Student: The target is a thioesterase domain-containing protein from Corynebacterium, possibly just one domain of it: MSTEDNTNTSAQVHTTRIPVRWSDFDRFNHLNNVSYIEVAQEARTAFAQDEFAARGLPIPAVFVRRTEVDYFRPILPDTTAVEIDTTVVQIGTTSFTTHQSIKDRNGTVCCTVDCVQIAVDLATSSPRAITKHELGVLTQVADSAVINEATSADDSAEASADD

The starting design is an 82-residue minibinder: SRILKNIYEMLEILVKYAPEFREEARRLAEKVQEARRRGEELTEEEKREILELAEAAMEKYKNGDQDLYNIAKYLAKLVREL

Predicted structure:
Amino acid sequence: MSTEDNTNTSAQVHTTRIPVRWSDFDRFNHLNNVSYIEVAQEARTAFAQDEFAARGLPIPAVFVRRTEVDYFRPILPDTTAVEIDTTVVQIGTTSFTTHQSIKDRNGTVCCTVDCVQIAVDLATSSPRAITKHELGVLTQVADSAVINEATSADDSAEASADD
Amino acid sequence: SRILKNIYEMLEILVKYAPEFREEARRLAEKVQEARRRGEELTEEEKREILELAEAAMEKYKNGDQDLYNIAKYLAKLVREL
């Protein structure tokens, strides 16, 4: 059943480690809320570099339309790097959504970030359709098993926004 | 519900790029969209039909259009996760 999927040489989940600095912690000894968003962005950059370069493709220019963050547990100051998993959980005509899990040194998911990204033409700064080749990359790292029930309340709003 | 939306989108991609499967992909996309609008799950028959389409597309493109192969493989994975 799952054996054929396990023979795929490409990862369905991208994993990277992003360093955090002492200046990223607030006076309560917790990683600043904004710093979660920054490390998630760094991980999305690494994801794009790794996955598109593996296919010999240029990295698509994107702009962020929406970021949704759920904070479950604080990241504490003894943390020098976080491990971040990135997968693609939705693909539309001009947009795709990444789901990221930010994990502490023990592998505990402390925060999740869903990010809606719009493919753009840099010359015009206008949204464009995701190309077939880009779809090939995005579907290779797409993981339906990570679909989060916590976002189900927004389905109608997101559906109208995805045109 | 999010899985059904992804299934719908992948079927529409096949309509756009895979002429050999276009009519069947369009028909199945319509069924998925109707299920979504009613808040219903796909029937076992509908799941089987979509999986058969995805597997046929995988076979067609496995030594050809690698992007369409990946798209079809993802569609199959989505259906299996239902």

Where do they meet?

Tutor: Binder helices 1 and 4 lie against the target's strand at Val89 to Ile91 and its helices around Lys132, Leu135 and Ile147. Binder Ile3, Met10, Ile13 and Ile71 supply hydrophobic packing, with polar contacts around them. All structures and binding outcomes here are computer predictions, not measurements.

Student: Can I order p.Tyr17Phe with p.Lys77Glu without worrying about losing binding?

Tutor: Yes, predicted binding improves, so this becomes the working design. Phe17 packs on target Lys132 as tyrosine did, so the hydroxyl seems dispensable. Position 77 only grazes the target around Ala142 and Ser144, before and after, while binder Lys5 gains packing on target Glu158. These small differences don't clearly explain the gain.

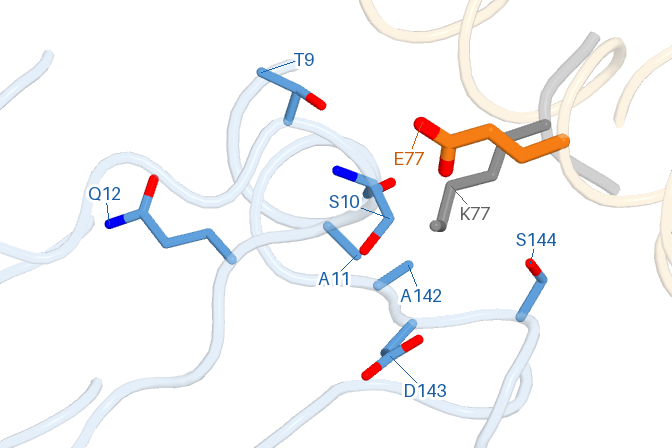
p.Lys77Glu near target Ser10, Ala142, Asp143 and Ser144, with the old side chain gray, the new one orange and target residues blue. Each close-up shows one of several predicted models, with close polar atoms joined by dashes; the text goes by what most predictions agree on, which may be fewer bonds.

Student: Does p.Asp67Gly with p.Glu81Gln bind better or worse than the working design?

Tutor: Much worse, by prediction, and no reliable complex emerges. In helix 4, Asp67 packs on target Lys132, His133 and Gly136 and hydrogen-bonds to His133, while Glu81 rests on target Ser144. Glycine removes that first side chain and tends to loosen helices, making it my suspect.

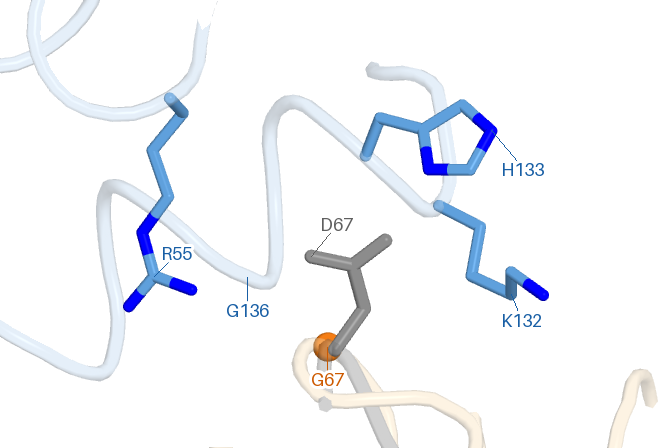
p.Asp67Gly, overlaid on the earlier pose, with target Arg55, Lys132, His133 and Gly136.

Student: Do p.Lys5Leu and p.Asn70Tyr make the association less stable?

Tutor: Yes, far less stable in the model, which cannot place the binder convincingly. Lys5 packs on target Gln90 and pairs with Glu158; Asn70 hydrogen-bonds to the backbone of target Gly136. A bulky tyrosine may not fit so near that backbone, but the two changes can't be separated.

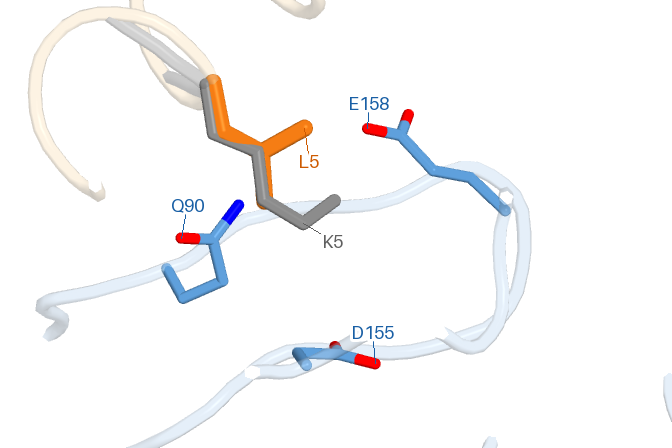
p.Lys5Leu, overlaid on the earlier pose, with target Gln90, Asp155 and Glu158.

Student: If we introduce p.Phe17Trp and p.Leu78Ile, should we expect improvement?

Tutor: No, expect a steep decline. Trp17 still meets target Lys132, while Ile78 loses leucine's faint contact with target Ile147. Binder Tyr74 gains target Ile91, but helix 1 gives up Ile3 on target Ile147, Lys5 on Gln90, and Asn6's hydrogen bond to the Val89 backbone. The altered shapes may shift how that helix sits.

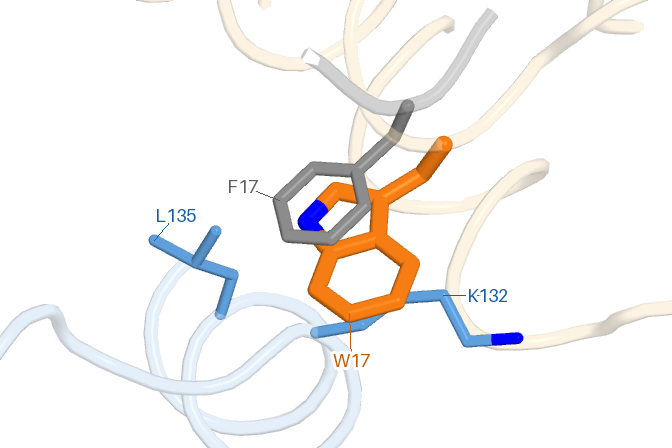
p.Phe17Trp beside target Lys132 and Leu135.

Student: Is it safe for binding to order p.Lys5Glu with p.Leu78His?

Tutor: No, predicted binding drops sharply, leaving no dependable pose. Glu5 would put a negative charge where lysine pairs with target Glu158, which could repel it. Leu78 only skims target Ser144 and Ile147, though a polar histidine might disturb the binder's own packing.

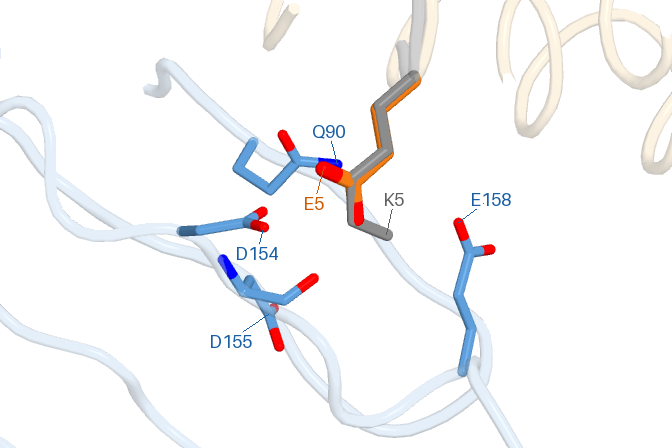
p.Lys5Glu, overlaid on the earlier pose, with target Gln90, Asp154, Asp155 and Glu158.

Student: I'm considering p.Arg2Glu, p.Asn70Tyr and p.Tyr74Glu together. Better or worse?

Tutor: Predicted binding is far worse, with no trustworthy arrangement. Arg2 packs on target Ile147 and Ala150, and Tyr74 covers target Thr139 and Ala142. Glutamates plausibly suit neither patch, especially with acidic target residues nearby. Asn70's backbone hydrogen bond is also at stake again, so the blame is unclear.

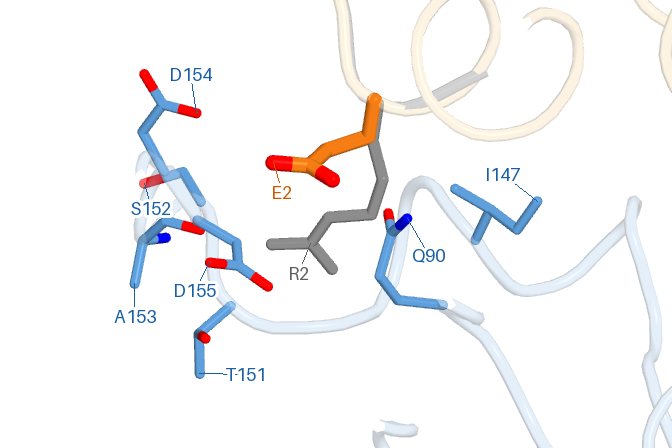
p.Arg2Glu, overlaid on the earlier pose, with target Gln90, Ile147, Thr151 and Asp155.

Student: Do p.Leu4Met, p.Lys5Tyr and p.Glu81Ala destabilize the association?

Tutor: No, the modelled association becomes more stable, and all three enter the working design. Tyr5 gives up lysine's salt bridge but packs on target Gln90, Gly92 and Ala161. Binder Arg2 gains packing on target Val89 and Gln90, plus a hydrogen bond to Gln90. Position 4 has no lasting contact either way, and Ala81 now only brushes target Ser144. A broad ring lying along the strand may help, though no change is isolated.

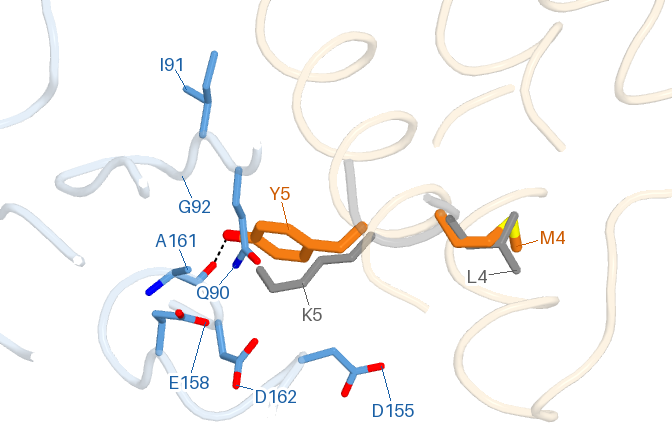
p.Lys5Tyr and p.Leu4Met, with target Gln90, Gly92, Glu158 and Ala161.

Student: Should we expect p.Ile71Leu with p.Ala81Ile to improve the binder?

Tutor: No, expect a large decline. Leu71 keeps isoleucine's contact with target Leu135 and adds Thr139, and Ile81 packs on target Ser144 more fully than alanine. The contacts don't explain the loss; touching more of the target need not mean fitting it better.

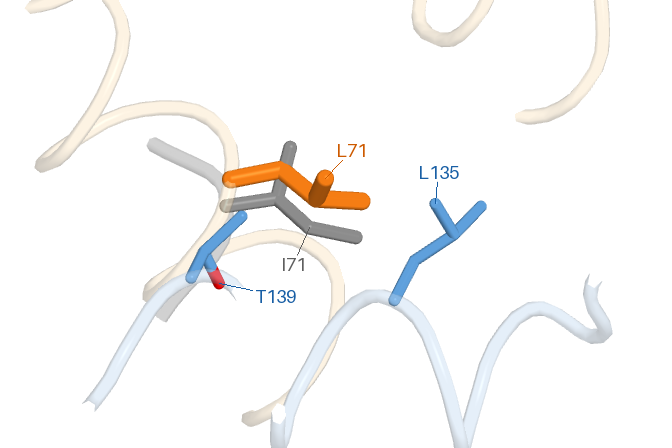
p.Ile71Leu beside target Leu135 and Thr139.

Student: Can I order p.Leu68Tyr with p.Glu77Asp and keep binding?

Tutor: No, binding likely falls a long way. Tyr68 packs on target Lys132 as leucine does, but binder Phe17 loses its contact there, perhaps crowded out. The shorter Asp77 keeps only Ser144 of glutamate's light target contacts. A new hydrogen bond from binder Glu9 to target Thr93, and Tyr74 packing on target Ile91, apparently don't compensate.

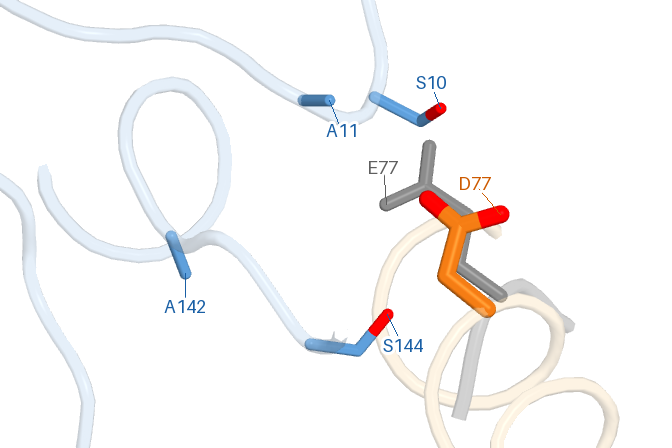
p.Glu77Asp near target Ser10, Ala11, Ala142 and Ser144.

Student: How does p.Asp65Leu with p.Tyr74Phe compare with the working design?

Tutor: It is predicted to be much worse, and its placement is uncertain. Asp65, in a binder loop, forms a salt bridge with target Lys132 that leucine cannot make. Phenylalanine retains the ring that Tyr74 lays on target Thr139 and Ala142, so I suspect the lost charge more.

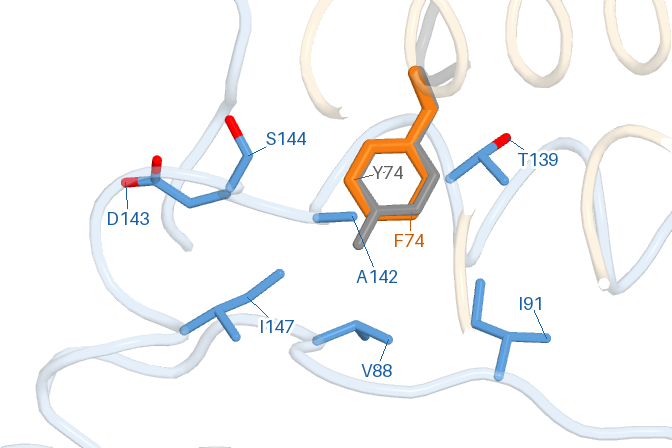
p.Tyr74Phe, overlaid on the earlier pose, with target Ile91, Thr139, Ala142 and Ile147.

Student: Is the association less stable with p.Ser1Asp, p.Arg2Asn and p.Asn6Asp?

Tutor: Yes, the prediction is far less stable, without a credible docked structure. Ser1 has no consistent contact, but Arg2 packs on target Val89, Gln90 and Ile147, and Asn6 hydrogen-bonds to the backbone of target Val89 and Ile91. Asparagine lacks arginine's reach, and aspartate lacks asparagine's hydrogen-bond donor. Added negative charge may also sit poorly near the target's acidic tail.

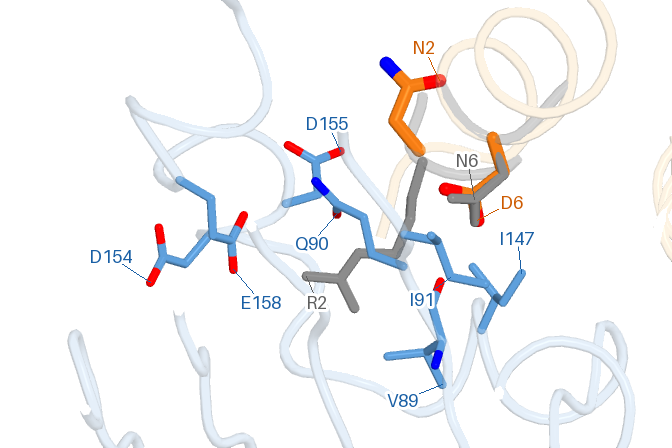
p.Arg2Asn and p.Asn6Asp, overlaid on the earlier pose, with target Val89, Gln90, Ile91 and Ile147.

Student: If we make p.Phe17Glu and p.Asp67Glu, is improvement expected?

Tutor: No, expect a severe decline, with no well-defined complex. Both positions pack on target Lys132, but offering it glutamates evidently isn't enough. Phe17's ring may be needed against the lysine's hydrocarbon stem, or the longer Glu67 may miss aspartate's hydrogen bond to target His133.

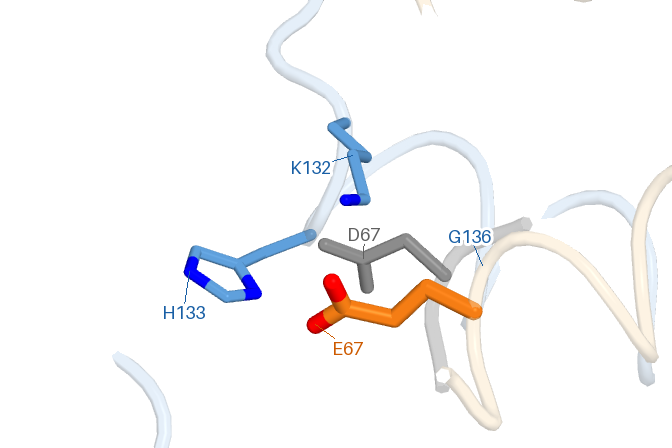
p.Asp67Glu beside target Lys132, His133 and Gly136.

Student: Could I order p.Asp67Tyr with p.Leu68Met without sacrificing binding?

Tutor: No, computed binding drops greatly. Met68 keeps leucine's contact with target Lys132. Tyr67 still packs on target His133 and Gly136 and reaches Leu57, but loses the Lys132 contact and the His133 hydrogen bond. That suggests extra bulk can't replace a well-placed polar group.

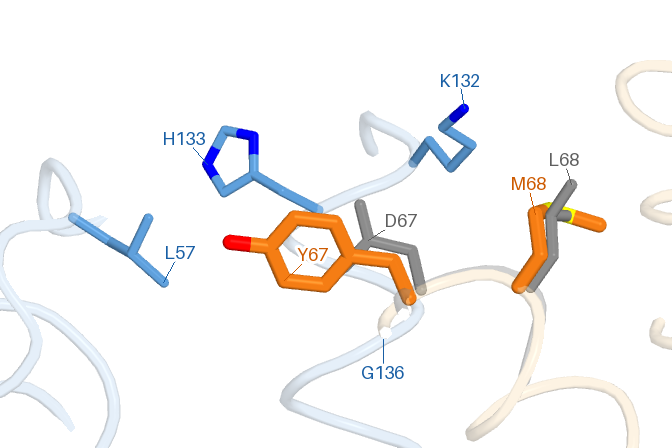
p.Asp67Tyr and p.Leu68Met, with target Leu57, Lys132, His133 and Gly136.

Student: I'm deciding on p.Arg36Lys with p.Tyr74Phe. Does it bind better or worse?

Tutor: Better, in the prediction, and both join the working design. In helix 2, Arg36 has no persistent target contact, whereas Lys36 forms a salt bridge with target Glu158. Phe74 keeps target Thr139 and Ala142 and adds Ile147, a natural partner for a nonpolar ring. Binder Arg2 also gains target Thr151. Either change could be responsible, but Phe74's presence here points to p.Asp65Leu as the trouble in their earlier pairing.

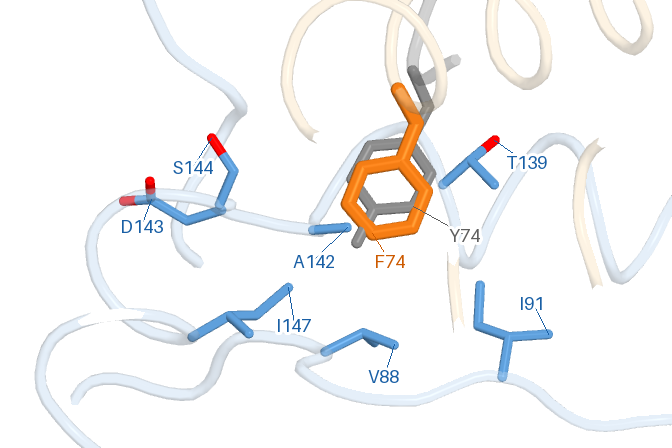
p.Tyr74Phe among target Ile91, Thr139, Ala142 and Ile147.

Student: Do p.Asp67Phe and p.Ala81Lys make the association less stable?

Tutor: Yes, very much so in the model, which finds no convincing pose. Phenylalanine cannot supply Asp67's hydrogen bond to target His133, and lysine adds bulk and charge where Ala81 just grazes target Ser144 and Asn148. Every replacement of Asp67 fares badly, though always alongside another change.

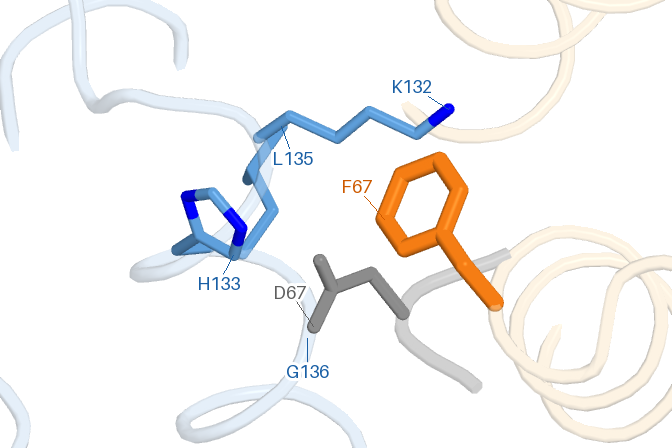
p.Asp67Phe, overlaid on the earlier pose, with target Lys132, His133, Leu135 and Gly136.

Student: Which design is best overall?

Tutor: The one carrying p.Leu4Met, p.Lys5Tyr, p.Tyr17Phe, p.Arg36Lys, p.Tyr74Phe, p.Lys77Glu and p.Glu81Ala. It has a confidently modelled interface and is predicted to bind far better than the start: SRIMYNIYEMLEILVKFAPEFREEARRLAEKVQEAKRRGEELTEEEKREILELAEAAMEKYKNGDQDLYNIAKFLAELVRAL

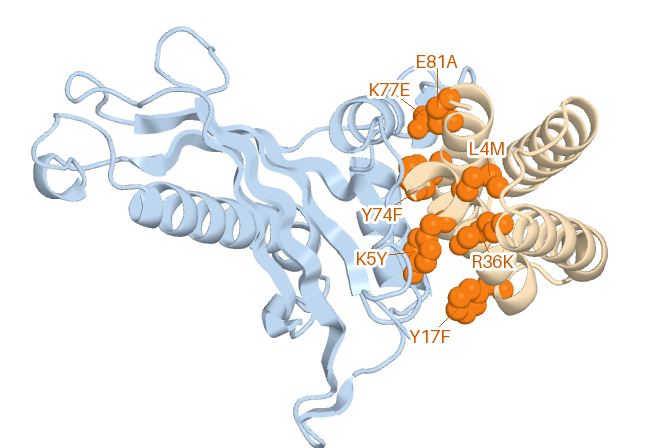
The final complex, target pale blue and binder pale orange, with side chains that differ from the start as orange spheres.

Student: So what does this target want from a binder?

Tutor: The predictions favor a hydrophobic middle: binder Ile3 and Phe74 on target Ile147, Met10 on Ile91, and Ile13 and Ile71 on Leu135. Along the target strand, they favor the long Arg2, which reaches target Gln90 and Asp114, an aromatic Tyr5, and Asn6 for backbone hydrogen bonds. Binder Lys36 supplies a positive partner for target Glu158.

Around target Lys132, they favor packing from binder Phe17 and Leu68 and a salt bridge from Asp65. Next to these, the short polar Asp67 and Asn70 hydrogen-bond to target His133 and the Gly136 backbone.

They disfavor designs with new acidic residues at the start of helix 1, replacements for Asp65, Asp67 or Asn70, larger rings at 17 or 68, or isoleucine or lysine at 81. Even subtle swaps at 71 and 78 appear in poor designs. Since the changes always come in groups, each preference remains an inference.